Interviewer: The target is copper-exporting P-type ATPase A from Clostridia, represented by this sequence: METVAFNVPTLSCGACSDKIQENVKGIKGVTNSSVDLKSQQLKVEYNPSDISPEEIKNHISKMGYEVL

The starting antibody Fv is: VH: QVQLLESGGKLVKPGGSLRLSCAASGFTISSYNMIWIRQAPGKGLEWISYINHVTGYAIYADSLMGRFTISRDNAKNSLYLQMNSLRTEDTAVYYCARATFIYNEGYKDVPVLEHWGQGTLVTVSS VL: DIVMTQSPLSLPVTPGEPASISCRSSQSLVTRRGLNFLEWYLQKPGQSPQLLIYLASNRASGVPDRFSGSGSGTDFTLKISRVEAEDAGVYYCMQDWQMPRTFGGGTKVEIK

Backbone model:
Amino acid sequence: METVAFNVPTLSCGACSDKIQENVKGIKGVTNSSVDLKSQQLKVEYNPSDISPEEIKNHISKMGYEVL
Amino acid sequence: QVQLLESGGKLVKPGGSLRLSCAASGFTISSYNMIWIRQAPGKGLEWISYINHVTGYAIYADSLMGRFTISRDNAKNSLYLQMNSLRTEDTAVYYCARATFIYNEGYKDVPVLEHWGQGTLVTVSS
Amino acid sequence: DIVMTQSPLSLPVTPGEPASISCRSSQSLVTRRGLNFLEWYLQKPGQSPQLLIYLASNRASGVPDRFSGSGSGTDFTLKISRVEAEDAGVYYCMQDWQMPRTFGGGTKVEIK
């Protein structure tokens, strides 16, 4: 299990935070997620044998969020 | 008073291009996420494009197949939709809308489409 | 894309009687904290759409309390307790769960 943090500058509301966390948990290989709205960071816990940070980034981008 | 006024809709031939405008008044367009929605005659609503007010990040419905571009001009307080390679199925009334954050108890804000323009008709026909 | 299915397609209603409109999504729209990313819009004849309900059950500003939204996950309902003539138009549900946002096909409410 590893953790990665993404900067998501388009993430700006509490309801949006709740929504993105639920969507990210649905990605195969992801085990947990958390958001810090002040820093606009999404932290993701994942199994590196199942998925890479780049693949997680692509999923987040397809949900309509800009990921730096 | 928040108002949105679309313009530029007209009859164009298939394969043509057209730029729609949405003039905003009563608010600063650079402070709000903006959206284009269309409605084909006698049909339902279709969300087509969005632009983030902070980053300029844009998202498009896959049905557009890369043919449209959303943009804004902060000096003119206006939103634009550049439409290229137009097809007959692009015939619709085009609305712009402003995403407004509404406070919900337990959360600071929730974005909704509270303000819409009156629409502008684009007809794509030979 | 998330498919939003509305029923009925057409709903004739006598003034003063209740109306009920169903919306079903192809995917769940609810978070673990109970937030449902579902909105209702009304398009009156000759007008642009207007927001009625957000987060499945919250009335937008200026919306009369005869409008109520309910449901969770995949099944949602809009109710009008006593329909008035001004309520005629096409009602749309919209999911705000994923891009692209998608609307239901609409329910035309007609006053008889």

Designer: Every structure and binding effect here is a computed prediction, not a measurement.

Interviewer: Numbering sequentially along the binder's heavy (H:) and light (L:) chains, will H:Tyr57Gln, H:Asp109Met, L:Val30Lys and L:Trp97Arg let it engage the target more strongly?

Designer: No, far less strongly, the prediction says. In the parent sequence, our best so far, H:Tyr57 lies against target Tyr65 and Glu66, and L:Trp97 against target Lys19, Glu22 and Asn23. Losing both rings and adding positive charge near Lys19 may hurt, but the candidate has no reliable pose to check.

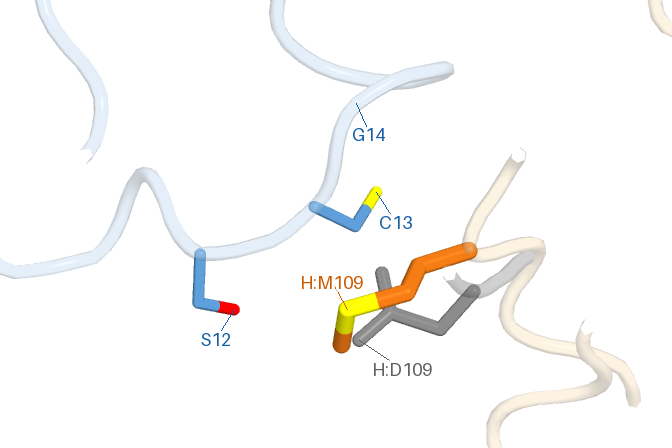
H:Asp109Met is laid onto the parent pose near target Ser12, Cys13 and Gly14, with the old side chain gray, the new one orange and target residues blue. The close-ups each come from a single predicted structure, whose polar contacts are dashed; the text counts only contacts that most of the models share.

Interviewer: Would H:Tyr107Thr, L:Val30Asn, L:Leu35Val and L:Trp97Tyr be expected to raise or lower binding?

Designer: Lower it, most likely, and by a lot. H:Tyr107 covers target Gly14 and Ala15, while L:Leu35 meets target Ala15 and Asp18. Shrinking both, along with L:Trp97, plausibly leaves this helix poorly covered, though the new arrangement is uncertain.

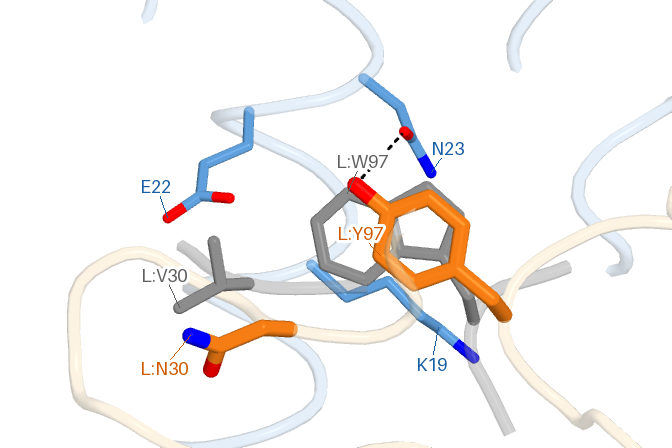
L:Trp97Tyr and L:Val30Asn are shown with target Lys19, Glu22 and Asn23.

Interviewer: H:Asn52Gln, H:Thr55Tyr, H:Asp109Val and L:Leu35Trp: good idea or bad idea for binding?

Designer: Neither, really. Predicted binding holds steady, so the parent sequence stays. H:Gln52 trades contact with target Thr10 for a hydrogen bond to the target Tyr65 backbone. H:Tyr55 rests on target Glu66 and Leu68 but loses threonine's hydrogen bond to Glu66, and L:Trp35 keeps leucine's partners. Target Gly64 gains a hydrogen bond from H:Tyr50 and loses contact with L:Met99. The gains and losses may cancel.

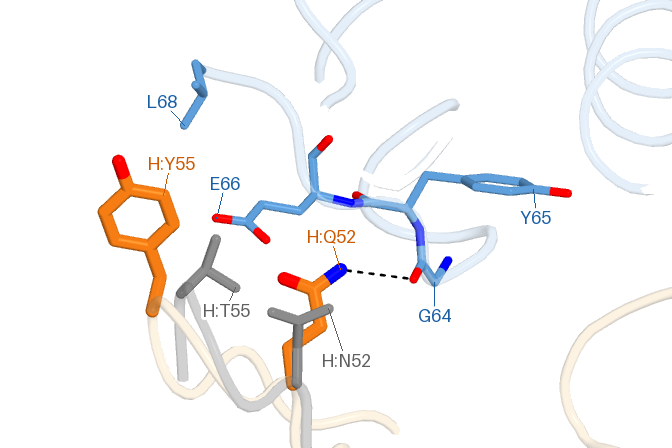
H:Thr55Tyr and H:Asn52Gln appear with target Gly64, Tyr65, Glu66 and Leu68, the old binder laid onto the new pose.

Interviewer: Will H:Tyr107Thr, L:Thr31Gly and L:Phe37His make the binder hold on more strongly?

Designer: No, modelled binding is weaker, with no dependable pose. Glycine cannot supply the hydroxyl of L:Thr31, a residue that hydrogen-bonds to target Asp18. Histidine is also more polar than L:Phe37, which sits against target Ala15 and Lys19. Either change, or losing the H:Tyr107 ring, could be responsible.

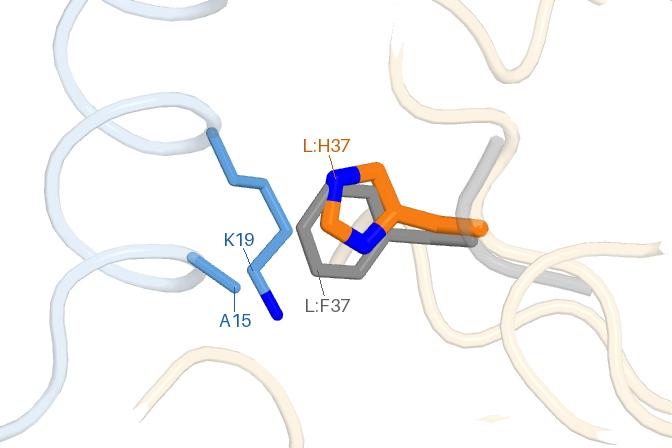
L:Phe37His is laid onto the parent pose beside target Ala15 and Lys19.

Interviewer: Should we expect H:Pro111Trp with L:Asp96Gln to raise or lower binding?

Designer: Lower it sharply, most likely. L:Asp96 makes a salt bridge and a backbone hydrogen bond with target Lys19, and neutral glutamine cannot keep the charge pairing. Tryptophan might also crowd target Cys16, which H:Pro111 touches. Both are inferences, since the candidate cannot be placed with confidence.

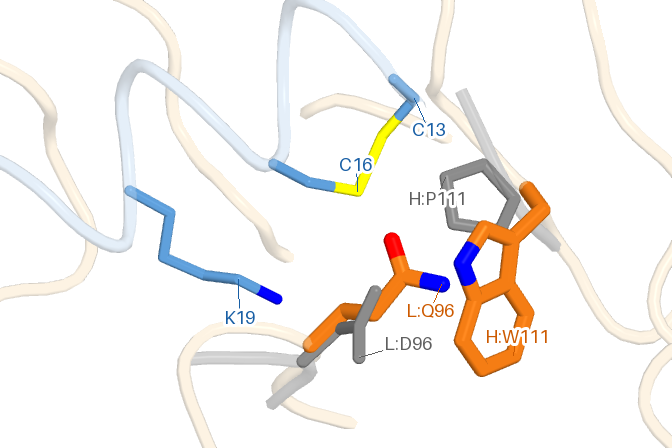
L:Asp96Gln and H:Pro111Trp are laid onto the parent pose with target Cys13, Cys16 and Lys19.

Interviewer: Are L:Val30Leu, L:Arg33Lys, L:Asp96Ile and L:Met99Leu a good or bad idea?

Designer: Bad idea; predicted binding drops steeply, and no clear pose emerges. Three replacements are conservative, including lysine, which keeps a positive charge for target Asp18. I suspect L:Asp96Ile most, because it offers target Lys19 a hydrocarbon in place of an acid.

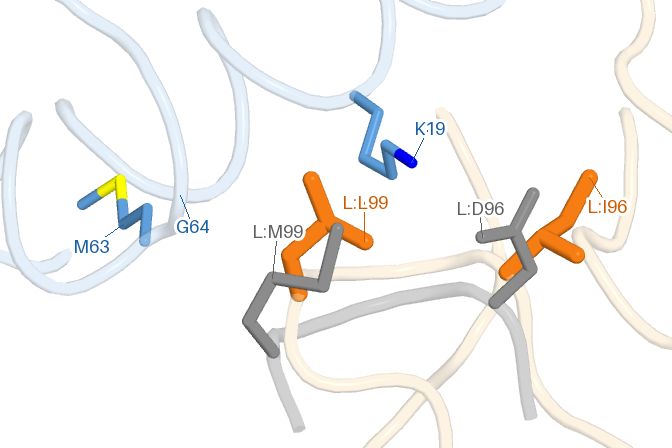
L:Met99Leu and L:Asp96Ile are laid onto the parent pose with target Lys19, Met63 and Gly64.

Interviewer: Will H:Pro111Glu, L:Leu29Val and L:Arg33Lys let the binder engage more strongly?

Designer: Yes, more strongly in the prediction, and this becomes the parent sequence. L:Lys33 preserves the salt bridge to target Asp18. H:Glu111 gives up proline's contact with target Cys16, and neither it nor L:Val29 steadily touches the target. Nearby, H:Asp109 gains a backbone-to-backbone hydrogen bond with target Ala15, and L:Arg32 settles against target Glu22. The loops may sit better, but no single replacement can take the credit.

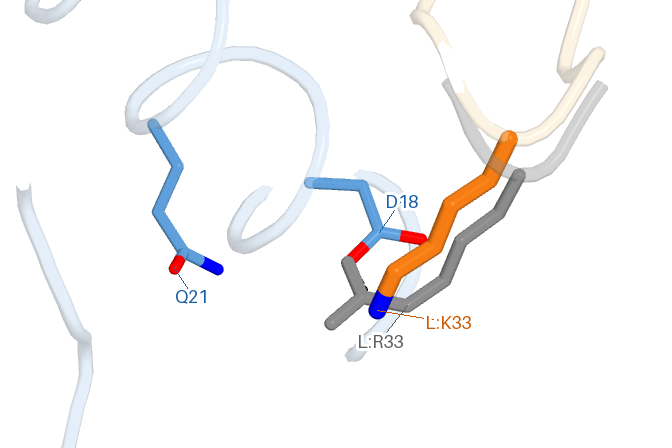
L:Arg33Lys is shown with target Asp18 and Gln21.

Interviewer: Relative to that parent sequence, would H:Tyr57His, H:Ile102Gly and L:Asp96Asn raise or lower binding?

Designer: They are expected to lower it greatly, leaving the pose unresolved. Asparagine has aspartate's shape without its charge, which again suggests that target Lys19 needs an acid. However, histidine also shrinks the ring facing target Tyr65 and Glu66, and glycine could loosen the third heavy-chain binding loop.

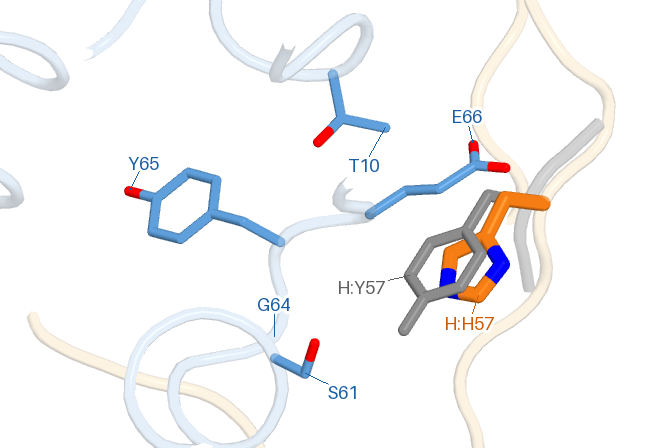
H:Tyr57His is laid onto the parent pose near target Thr10, Tyr65 and Glu66.

Interviewer: H:Tyr57His, H:Ala58Pro and H:Lys108Arg: good idea or bad?

Designer: Bad idea; computed binding falls a long way. H:Lys108 touches target Cys13 and shares a backbone hydrogen bond with target Gly14, which bulkier arginine might disturb. H:Ala58 has no steady target contact, but proline there could distort the loop carrying the altered H:57. There is no trustworthy pose to distinguish these explanations.

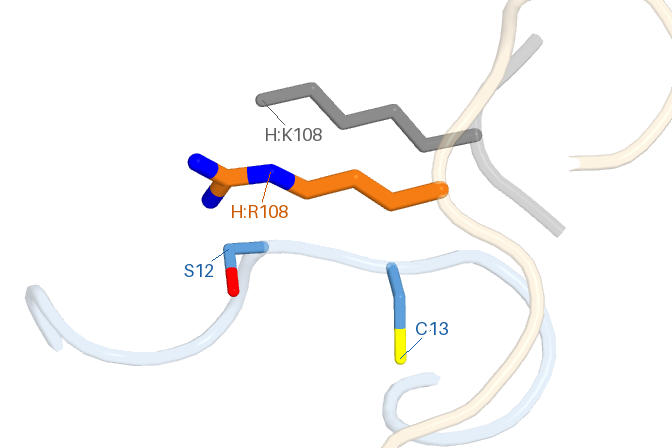
H:Lys108Arg is shown with target Ser12 and Cys13.

Interviewer: Will H:Tyr57His with H:Ala58Thr and L:Val29Leu strengthen the interaction?

Designer: No, it is predicted to weaken. Where tyrosine lies against target Tyr65 and Glu66, histidine only grazes Glu66. The other two positions have no steady target contact before or after, yet L:Asp96 loses its salt bridge to target Lys19. Perhaps the tyrosine helps position the whole binder, though undoing L:Val29 could also matter.

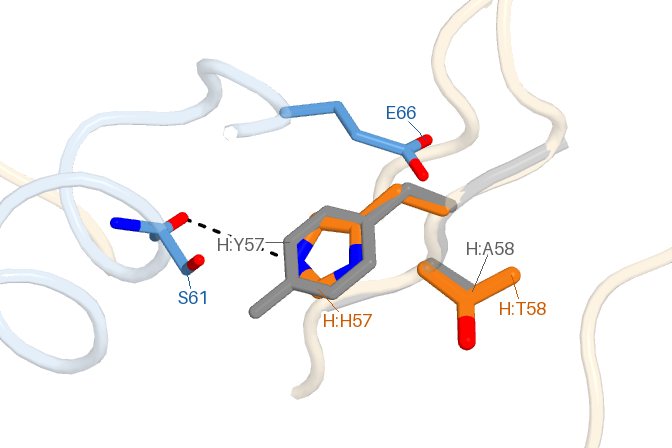
H:Tyr57His and H:Ala58Thr appear with target Ser61 and Glu66, the old binder laid onto the new pose.

Interviewer: Would H:Asn33Asp, H:Ala58Thr, H:Asp109Phe and H:Leu113Ile be expected to raise or lower binding?

Designer: Raise it, most likely, and all four enter the parent sequence. H:Phe109 keeps the backbone hydrogen bond to target Ala15 and now also presses against that residue, whose methyl group suits a nonpolar neighbor. L:Thr31 regains a hydrogen bond to target Asp18. The other three replacements make no steady target contact, so phenylalanine is the most visible explanation, though it is not isolated.

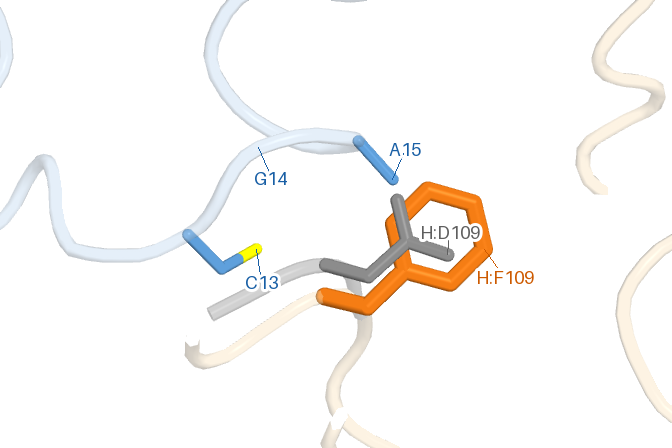
H:Asp109Phe is shown with target Cys13, Gly14 and Ala15.

Interviewer: Is H:Val54Asp with L:Met99Ile a good or bad idea?

Designer: Good idea; predicted affinity rises, and both are carried forward. H:Asp54 brushes target Pro9, where valine has no steady contact. L:Met99 reaches target Met63 and Gly64, while isoleucine keeps only Met63. A less flexible hydrophobic side chain may suit that methionine, but the contacts do not really explain the gain.

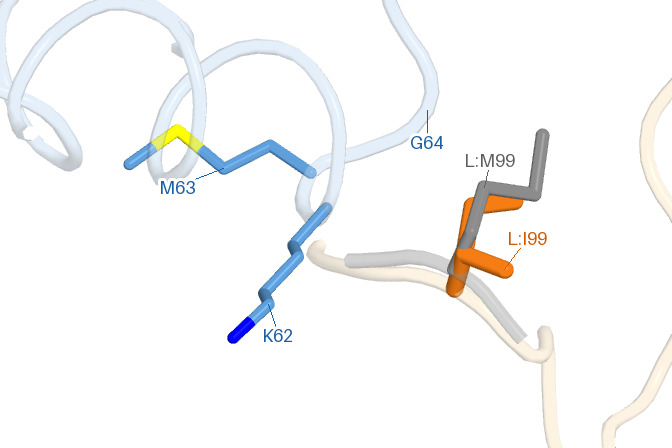
L:Met99Ile is shown with target Lys62, Met63 and Gly64.

Interviewer: Will H:Thr55Ala and L:Phe37Leu let the binder engage more strongly?

Designer: No, much less strongly by prediction, and without a credible pose. H:Thr55 touches target Pro9 and hydrogen-bonds to target Glu66, and alanine has less bulk and no hydroxyl. Leucine stays hydrophobic but lacks the flat ring that L:Phe37 presents to target Ala15 and Lys19, so shape may count there.

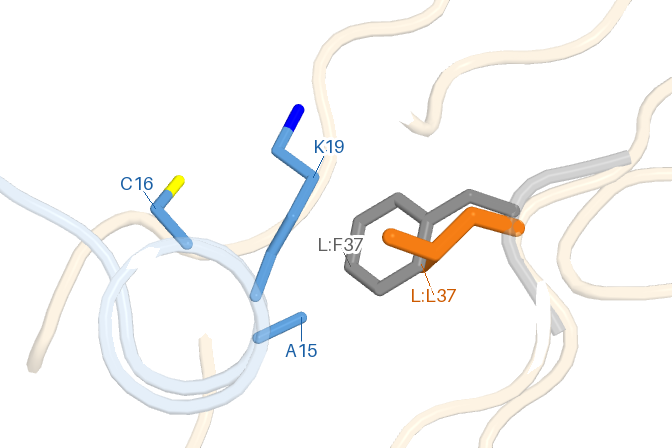
L:Phe37Leu is laid onto the parent pose with target Ala15, Cys16 and Lys19.

Interviewer: Would you expect H:Thr55Val, L:Val30Leu, L:Leu35Arg and L:Asp96Ile to raise or lower binding?

Designer: Lower it substantially, most likely. Valine mimics threonine's shape but has no hydroxyl for target Glu66, and isoleucine removes the acid paired with target Lys19. Arginine could attract target Asp18, but may fit poorly over target Ala15. The pose is too uncertain to divide the blame.

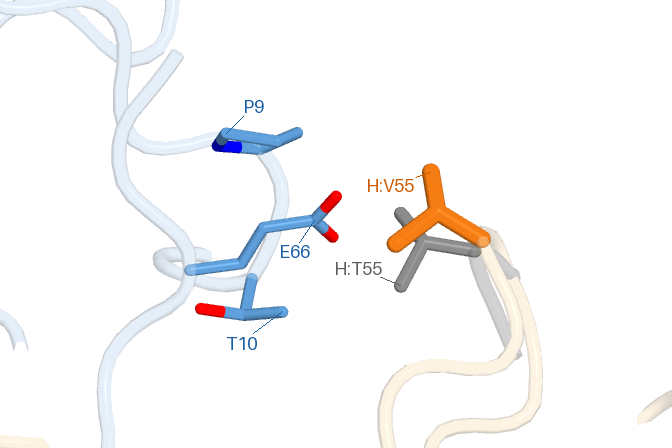
H:Thr55Val is laid onto the parent pose with target Pro9, Thr10 and Glu66.

Interviewer: H:Phe101Trp, L:Val30Thr and L:Lys33Arg: good idea or bad?

Designer: Bad idea; modelled binding drops heavily. H:Trp101 still meets target Cys13, L:Thr30 skims target Glu22 as valine does, and L:Arg33 even makes a salt bridge to target Asp18 that lysine now lacks. These contacts do not account for the loss.

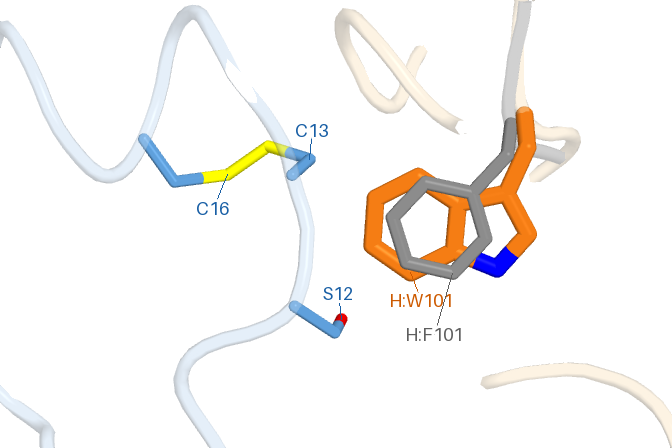
H:Phe101Trp is shown with target Ser12, Cys13 and Cys16.

Interviewer: Which design comes out best overall?

Designer: The parent sequence carrying H:Asn33Asp, H:Val54Asp, H:Ala58Thr, H:Asp109Phe, H:Pro111Glu, H:Leu113Ile, L:Leu29Val, L:Arg33Lys and L:Met99Ile. Its predicted binding is far better than the starting design's, with moderate confidence in the interface. Its sequence is: VH: QVQLLESGGKLVKPGGSLRLSCAASGFTISSYDMIWIRQAPGKGLEWISYINHDTGYTIYADSLMGRFTISRDNAKNSLYLQMNSLRTEDTAVYYCARATFIYNEGYKFVEVIEHWGQGTLVTVSS VL: DIVMTQSPLSLPVTPGEPASISCRSSQSVVTRKGLNFLEWYLQKPGQSPQLLIYLASNRASGVPDRFSGSGSGTDFTLKISRVEAEDAGVYYCMQDWQIPRTFGGGTKVEIK

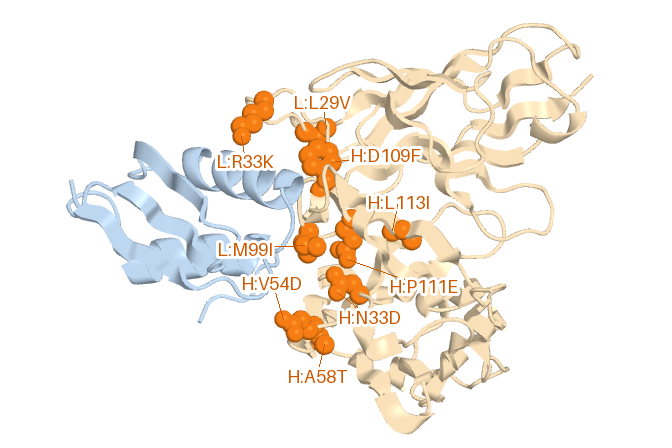
The final complex shows the target in pale blue, the binder in pale orange and side chains that differ from the start as orange spheres.

Interviewer: So what does this target want from a binder?

Designer: Along the target helix, the predictions favor complementary charges: L:Asp96 for target Lys19, L:Arg32 for target Glu22 and L:Lys33 beside target Asp18. They also favor the rings of L:Phe37 and L:Trp97 against Lys19, and a sizable hydrophobic residue at L:35. Around target Cys13 to Ala15, they favor phenylalanines at H:101 and H:109, with backbone hydrogen bonds from H:108 and H:109. Across target Met63 to Glu66, they favor nonpolar L:Ile99, aromatic H:Tyr57 and hydrogen-bonding H:Thr55, although one candidate tolerates tyrosine at H:55.

They argue against neutralizing L:Asp96, replacing the aromatics at H:57, L:37 or L:97, or putting small nonpolar residues at H:55. Every candidate that alters L:Val30 also fares badly, despite its faint contact. Because replacements always come in groups, these preferences are inferred from patterns across candidates.